Changing a three-helix minibinder against a cupredoxin-domain protein

The target is a cupredoxin-domain containing protein from Pseudomonadota, and the binder is an 83-residue minibinder.

Target sequence: MARAILLAALLLAAPAPAEEPLPSFRIEMKDGVVTPRRLEVPAGVAFKIEIVNSGATPAEFESLRMRKEKVLSPGAESFVTVRRLSPGDYPFFEEFHLEMDSAHGLIVAKESEGQ

Starting binder sequence: ESEEGKLRRLEKFYRIRRKYRKAIKDAEDLEELLEIMEQFQEKYDEFMEEEEEEIDDEVYEKIREKWKELKKLYLEFWEKFAQ

Co-folded model of the target and the binder:
Amino acid sequence: MARAILLAALLLAAPAPAEEPLPSFRIEMKDGVVTPRRLEVPAGVAFKIEIVNSGATPAEFESLRMRKEKVLSPGAESFVTVRRLSPGDYPFFEEFHLEMDSAHGLIVAKESEGQ
Amino acid sequence: ESEEGKLRRLEKFYRIRRKYRKAIKDAEDLEELLEIMEQFQEKYDEFMEEEEEEIDDEVYEKIREKWKELKKLYLEFWEKFAQ
């Protein structure tokens, strides 16, 4: 009876790993078409953007204000991790198809106002 | 931060870029080309992660211009091999 309690106490001494996954968002690039064209993200916290090139040509995700650039071959998937953003607008584009209006999008960092 | 610190960071990036520019020019097929670009992207990510807080807008723009030149070379070779 008492011996089972001692084993449970040993299990409680194990170090606890970090538990909360980063908020994750997704951008698809397909031969000059980015989806979504507008993406809302939380300001002031870390997050991840998953990026996929579902097109037949190379693509390059780029945001100057975030200082993030990612080249993806056709069919490739990757991600960028963003440490935190101040509230505001963060334009992004697919540089290899920059002339297309559909290659441009906007990331909007928003505060959790008074909630 | 100092002008010498800015030059050191630029020189580090230019050395990495020069290596991978040569590798792209020497690539023999699409598989090798894609592998080279994946490796460069990893080196770029490491460099930016280490240096981001120290890089001002002027240095960032110079890095971006050299990266853009490399991306153009990559696309030229991709088009040749993907045909």

Every structure and every statement about binding here comes from computation, not from experiment.

The first mutant carries E49D, I55M and D56S, at the end of helix 2 and in the loop after it. In the starting binder, Glu49 has no steady target contact, the backbone of Ile55 hydrogen-bonds to the target's Arg67, and Asp56 only grazes that arginine. Together, the three mutations in the binder are expected to raise affinity for the target. The contacts at the mutated positions stay as they were, but the binder's Glu52 now packs against Arg67 and forms a salt bridge with it. That added charge pairing may contribute, though the mutations cannot be credited separately. This mutant becomes the incumbent.

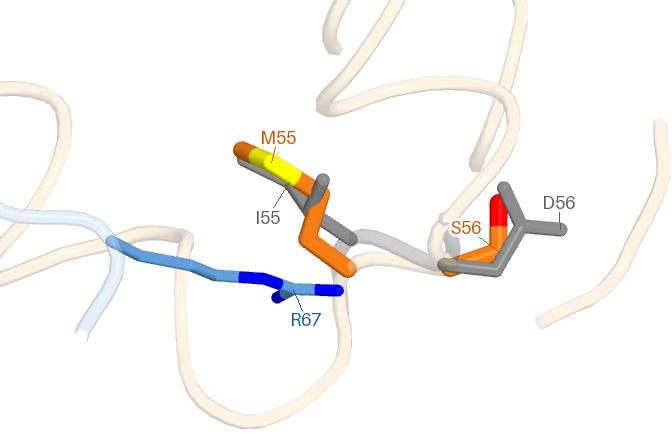
I55M and D56S in the binder loop, beside target Arg67 (old side chains gray, new ones orange, target blue). Throughout, dashed lines are the polar contacts of just the one model drawn; the text goes by what most predictions agree on, which may be fewer bonds.

The next mutant carries K71Y, in helix 3. Lys71 of the binder packs on the target's Glu60, Val71 and Phe96 and forms salt bridges with Glu60, Glu62, Glu69 and Glu95. The K71Y change seems, by prediction, to hurt binding badly. Tyr71 still packs on Glu60, Val71 and Glu95, and the binder's Tyr44 and Tyr60 gain hydrogen bonds to Glu69, but the salt bridges of Lys71 are gone. The likely reason is that neutral tyrosine cannot replace a positive charge among four acidic residues. The incumbent stays.

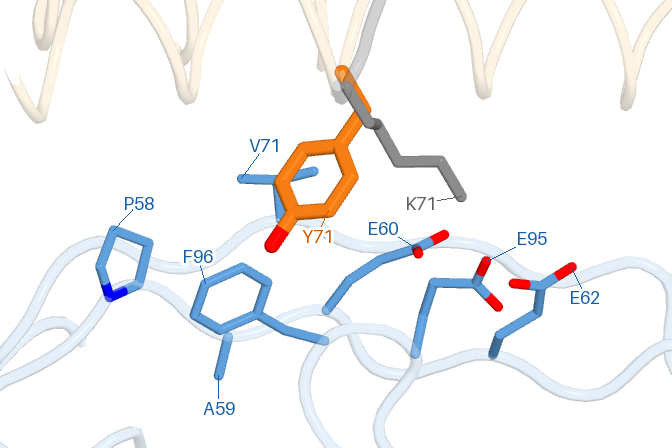
K71Y in helix 3, with target residues Glu60, Glu62, Val71, Glu95 and Phe96 among those drawn.

K68L lies nearby in helix 3, where the binder's Lys68 forms a salt bridge with the target's Glu95. The modeled complex suggests that K68L, versus the incumbent, does not change binding to the target. Leu68 makes only slight contact with Glu95. This lone salt bridge may matter little because the binder's Lys71 also pairs with Glu95. The incumbent is kept.

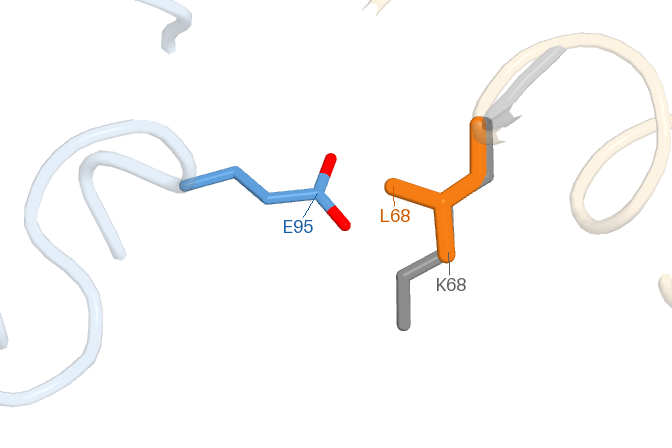
K68L in helix 3, beside target Glu95.

M48Y is in helix 2, where Met48 makes only slight contact with the target's Arg67. M48Y in the binder is expected to lower affinity for the target. Tyr48 does pack on Arg67, but Glu52 loses both its packing and its salt bridge there, and the binder's Lys68 loses its salt bridge with Glu95. The bulkier side chain may gain its contact at the expense of a charge pair. The incumbent remains in place.

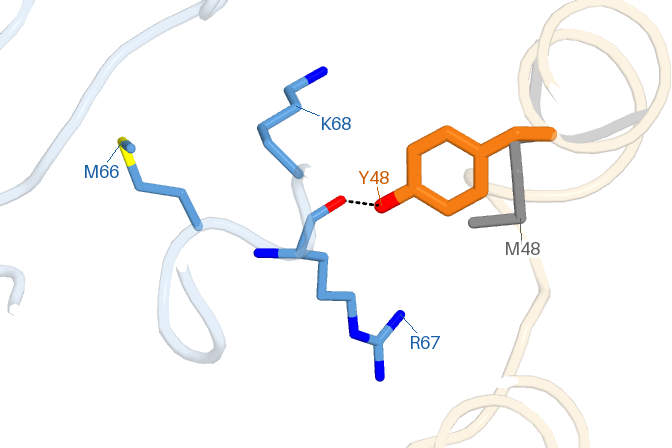
M48Y in helix 2, near target residues Met66, Arg67 and Lys68, with the old binder laid onto the new pose.

L34K is near the start of helix 2, where Leu34 packs on the target's Ser73. The L34K change seems to do nothing to predicted binding. Lys34 hardly meets Ser73, so the packing is largely lost without a predicted cost. Ser73 is small and polar, and probably offers a greasy side chain little to hold. The incumbent is unchanged.

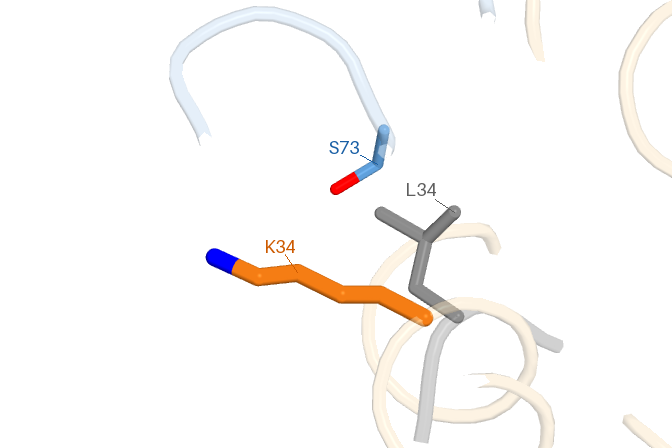
L34K in helix 2, beside target Ser73.

L75Y is in helix 3, where Leu75 packs on the target's Pro58 and Phe96. The modeled complex suggests that L75Y, versus the incumbent, does not change binding to the target. Tyr75 packs on the same two residues, and the binder's Trp78 adds contacts with Ala56 and Pro74. An aromatic ring probably suits this nonpolar patch about as well as leucine does. The incumbent stays.

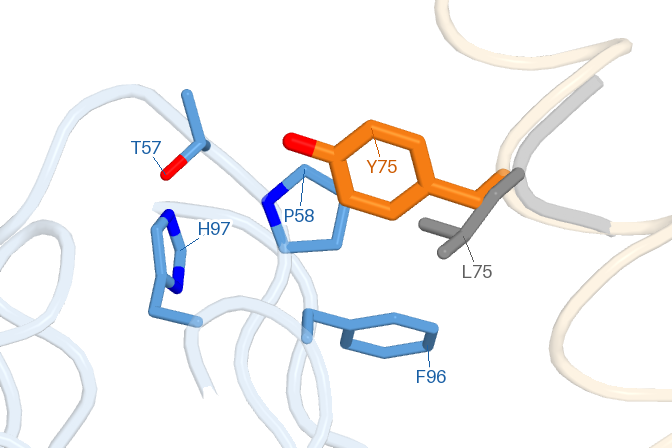
L75Y in helix 3, beside target residues Thr57, Pro58, Phe96 and His97.

The next mutant combines Q41V, S56Q and K71A. Gln41, in helix 2, hydrogen-bonds through its side chain to the target backbone at Glu69 and Val71 and packs on Lys70. Ser56 grazes Arg67, and Lys71 has the acidic contacts already described. Together, these mutations in the binder are expected to lower affinity for the target sharply. Val41 keeps only the packing on Lys70, Gln56 behaves like Ser56, and Ala71 touches only Phe96. Loss of the positive charge at position 71 is a likely factor, but the mutations were made together and their shares are unknown. The incumbent is retained.

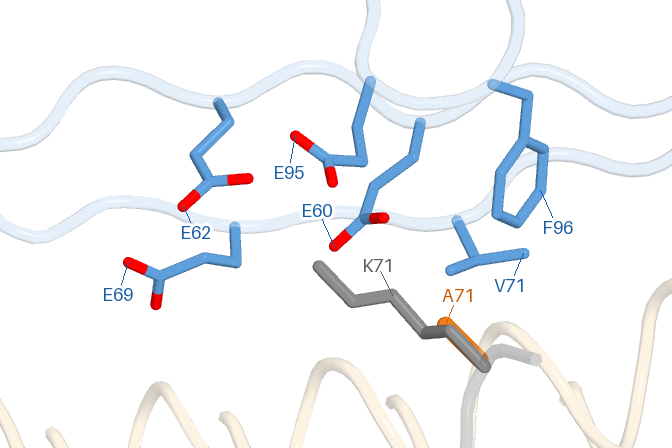
K71A in helix 3, with target residues Glu60, Glu62, Glu69, Val71, Glu95 and Phe96.

Another mutant combines Q41V, Y44K and E52D, all in helix 2. Gln41 holds the backbone hydrogen bonds just described, Tyr44 grazes the target's Glu69, and Glu52 packs on and salt-bridges Arg67. The combined change seems, by prediction, to hurt binding badly. Val41 only skims Lys70 and Val71, Lys44 still just grazes Glu69, and Asp52 keeps the salt bridge but not the packing. Valine's side chain cannot hydrogen-bond, which may be part of the cause, though nothing here isolates it. The incumbent stays.

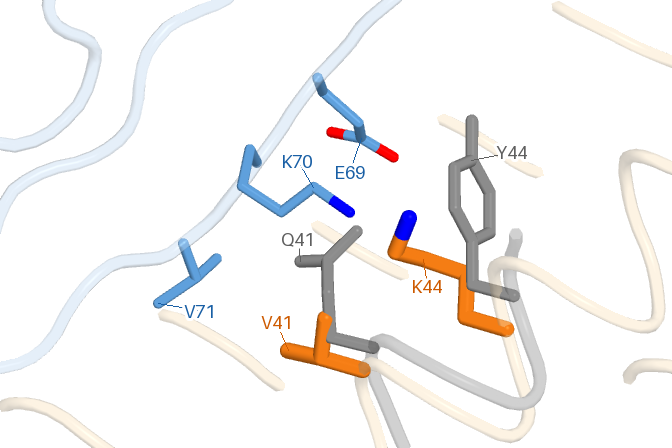
Q41V and Y44K in helix 2, beside target residues Glu69, Lys70 and Val71.

W67F is in helix 3, where Trp67 hydrogen-bonds to the target's Glu69 and packs on Glu69 and Val71. The modeled complex suggests that W67F, versus the incumbent, tightens binding to the target. Phe67 keeps the packing but gives up the hydrogen bond, while the binder's Met37 now packs on Val71. The smaller aromatic may make room for more nonpolar contact with this valine. This mutant, with all four mutations so far carried, is the new incumbent.

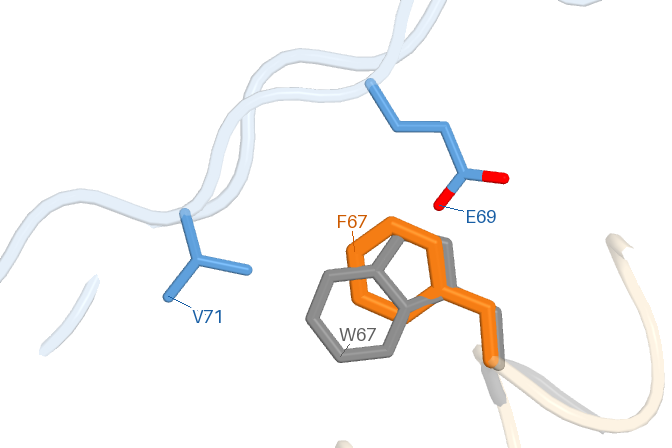
W67F in helix 3, beside target residues Glu69 and Val71.

E35R is in helix 2, at a position with no steady target contact. E35R in the binder is expected to leave affinity for the target intact. Arg35 makes no steady contact either, so even a reversal of charge probably has little to act on here. The incumbent is kept.

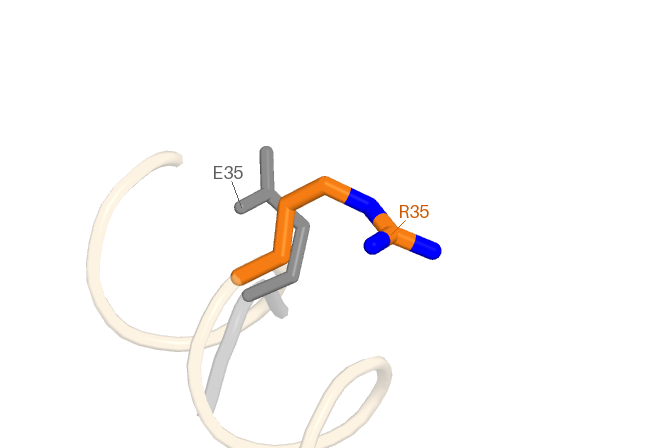
E35R in helix 2, with no target residue close enough to be drawn.

K71Y is now made again, this time beside Phe67. Lys71 still packs on Glu60, Val71 and Phe96 and pairs with the same four glutamates. The K71Y change seems, by prediction, to hurt binding badly. Tyr71 packs on the same three residues, and Tyr44 and Tyr60 again gain hydrogen bonds to Glu69. Since the packing survives, the missing positive charge is the likelier reason. The incumbent holds.

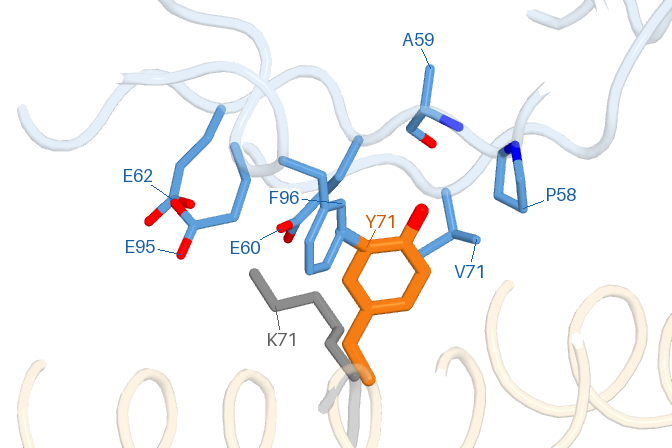
K71Y beside Phe67, with target residues Glu60, Glu62, Val71, Glu95 and Phe96 among those drawn.

The next mutant combines Y44L and D45S in helix 2 with L75V in helix 3. Tyr44 grazes Arg67 and Glu69, Asp45 forms a salt bridge with the target's Lys70, and Leu75 packs on Pro58 and Phe96. The modeled complex suggests that this combination, versus the incumbent, greatly loosens binding to the target. Leu44 and Ser45 have no steady contact, and Val75 keeps only Phe96. Glu52 also loses its salt bridge with Arg67. Lost charge pairing may contribute, but the three mutations are not separated. The incumbent stays.

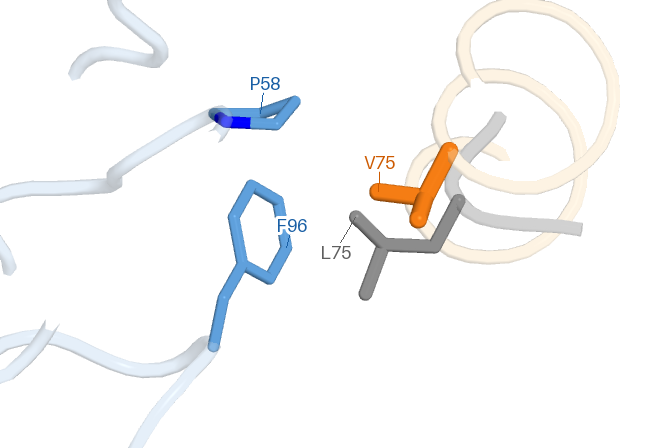
L75V in helix 3, beside target residues Pro58 and Phe96.

W78F is near the end of helix 3, where Trp78 packs on the target's Thr57 and Pro58. W78F in the binder is expected to leave affinity for the target intact. Phe78 packs on Pro58 and Pro74 instead. Either aromatic ring probably serves against these prolines. The incumbent is unchanged.

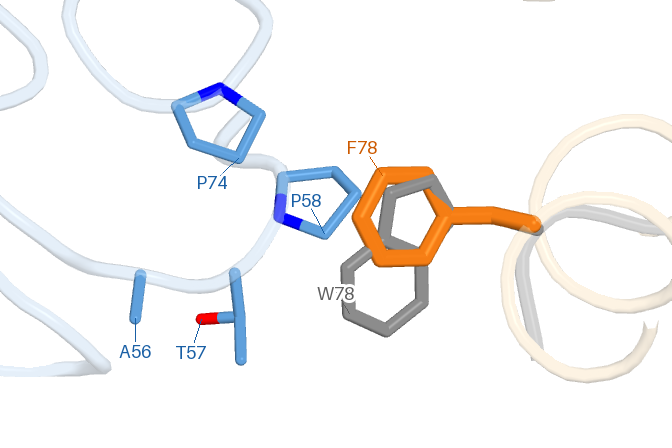
W78F in helix 3, beside target residues Ala56, Thr57, Pro58 and Pro74.

Another mutant combines E52K in helix 2 with Y60F and Y74L in helix 3. Glu52 packs on and salt-bridges Arg67, Tyr60 packs on Arg67, and Tyr74 packs on Pro58 and Phe96. The combined change seems, by prediction, to hurt binding badly. The model no longer places the binder reliably, so its new contacts cannot be read. E52K would set a positive charge near Arg67, a plausible but unisolated cause. The incumbent remains.

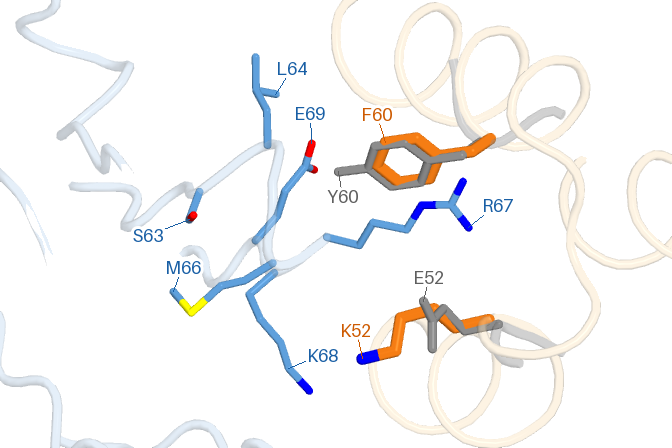
E52K and Y60F, with target residues Ser63, Leu64, Arg67 and Glu69 among those drawn.

The next mutant combines M48Q, Y60H and Y74M. Met48 grazes Arg67, Tyr60 packs on it, and Tyr74 packs on Pro58 and Phe96. The modeled complex suggests that this combination, versus the incumbent, greatly loosens binding to the target. Gln48 hydrogen-bonds to the backbone of Arg67, and His60 keeps its packing and adds a hydrogen bond to Glu69. Met74, however, only brushes Val71, and Glu52 trades Arg67 for the target's Lys68. Loss of the aromatic ring at position 74 may matter, but the grouping leaves this open. The incumbent is kept.

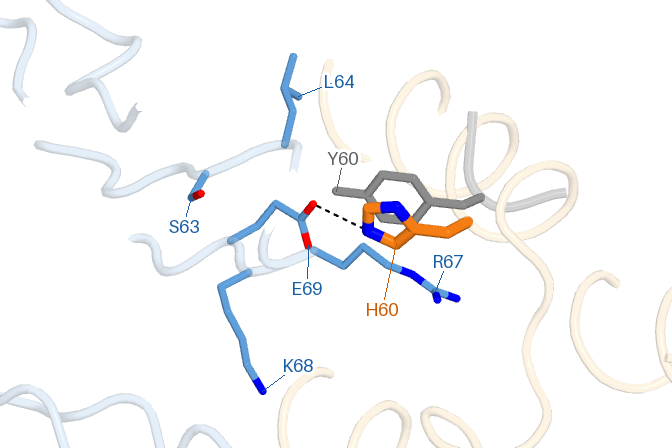
Y60H in helix 3, with target residues Ser63, Leu64, Arg67, Lys68 and Glu69.

Q41K tests position 41 alone. Gln41 hydrogen-bonds to the backbone of Glu69 and Val71 and packs on Lys70. Q41K in the binder is expected to lower affinity for the target sharply. Lys41 keeps the hydrogen bond at Val71 but loses the one at Glu69, and Glu52 loses its salt bridge with Arg67. A second positive charge close to Lys70 is probably unwelcome. The incumbent stays.

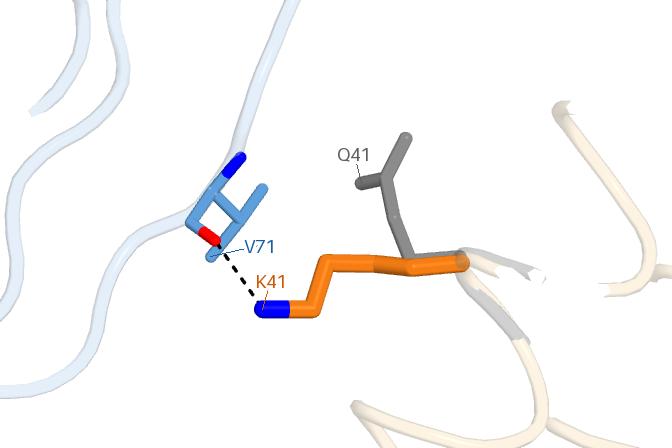
Q41K in helix 2, beside target Val71, with the old binder laid onto the new pose.

The next mutant joins A23K and D26N, in helix 1, to W78F. Ala23 and Asp26 have no steady target contact, while Trp78 packs on Thr57 and Pro58. The combined change seems to do nothing to predicted binding. Lys23 and Asn26 remain without contact, and Phe78 again packs on Pro58 and Pro74. Helix 1 probably lies too far from the target for these changes to register. The incumbent is retained.

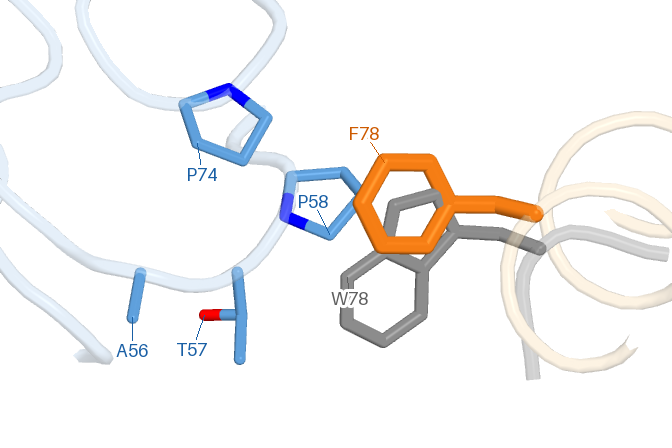
W78F in helix 3, made alongside A23K and D26N, beside target residues Ala56, Thr57, Pro58 and Pro74.

W78K replaces the same tryptophan, with its packing on Thr57 and Pro58, by lysine. The modeled complex suggests that W78K, versus the incumbent, greatly loosens binding to the target. No trustworthy placement of the binder emerges, so contacts cannot be compared. A charged, flexible chain is probably a poor substitute for an aromatic ring beside proline. The incumbent stays.

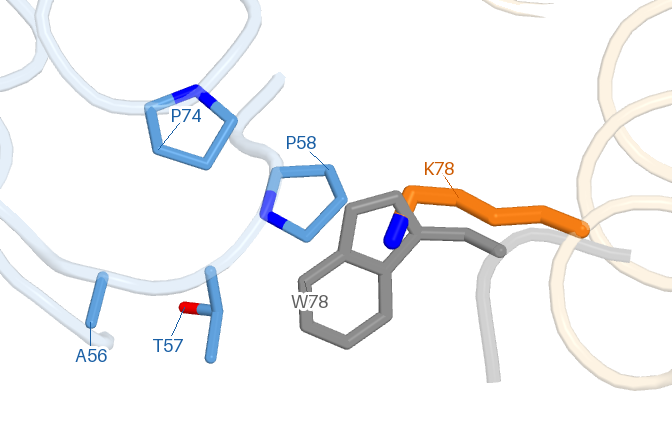
W78K in helix 3, beside target residues Ala56, Thr57, Pro58 and Pro74.

The last mutant combines M37L, R64V and K71F. Met37 packs on Val71, Arg64 packs on Leu64 and salt-bridges Glu62, and Lys71 pairs with its four glutamates. Together, these mutations in the binder are expected to lower affinity for the target sharply. Leu37 and Val64 keep their packing, and Phe71 packs on Pro58, Ala59, Glu60 and Val71, but the salt bridges of both Arg64 and Lys71 vanish. Two lost positive charges facing acidic residues are the likely reason, with their shares unresolved. The incumbent therefore stands as the overall best: the starting binder with E49D, I55M, D56S and W67F, predicted to bind better than the start.

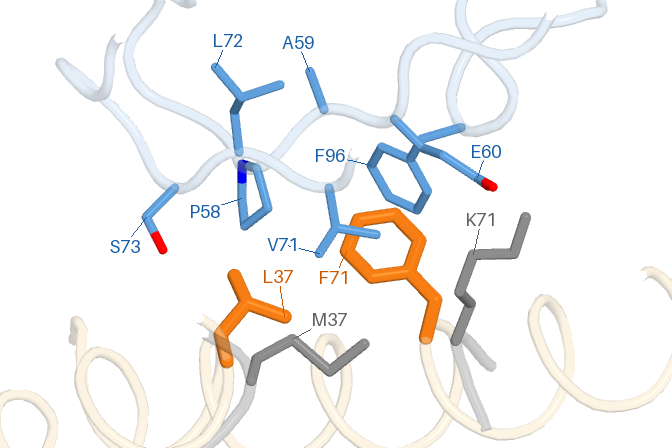
M37L and K71F, with target residues Pro58, Glu60, Val71, Ser73 and Phe96 among those drawn.

Final binder sequence: ESEEGKLRRLEKFYRIRRKYRKAIKDAEDLEELLEIMEQFQEKYDEFMDEEEEEMSDEVYEKIREKFKELKKLYLEFWEKFAQ

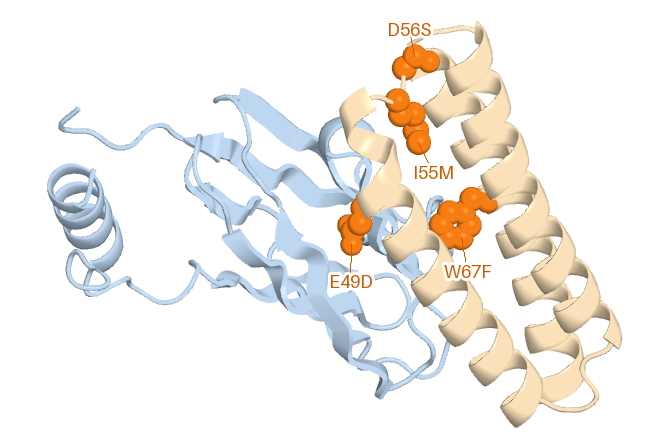
The whole final complex, target pale blue and binder pale orange, with side chains that differ from the start as orange spheres.

What this target wants from a binder, as far as the predictions show, is charge in the right places around a nonpolar patch. They most clearly favor a lysine at position 71, facing Glu60, Glu62, Glu69 and Glu95: tyrosine fails there twice on its own, and alanine and phenylalanine fail in combinations. At position 41 they favor glutamine, uncharged but able to hydrogen-bond to the target backbone. Lysine fails there alone, and valine only in company. Position 67 favors phenylalanine over tryptophan, against Glu69 and Val71. Position 78 needs an aromatic ring, either tryptophan or phenylalanine, and not lysine. Position 75 accepts leucine or tyrosine against Pro58 and Phe96, and tyrosine at position 48 is best avoided. Acidic residues at 45 and 52, facing Lys70 and Arg67, and tyrosines at 60 and 74 look worth keeping, but they were changed only in groups, so that advice is tentative. Positions 34, 35 and 68 tolerate the single changes tried, which leaves them freer for other needs.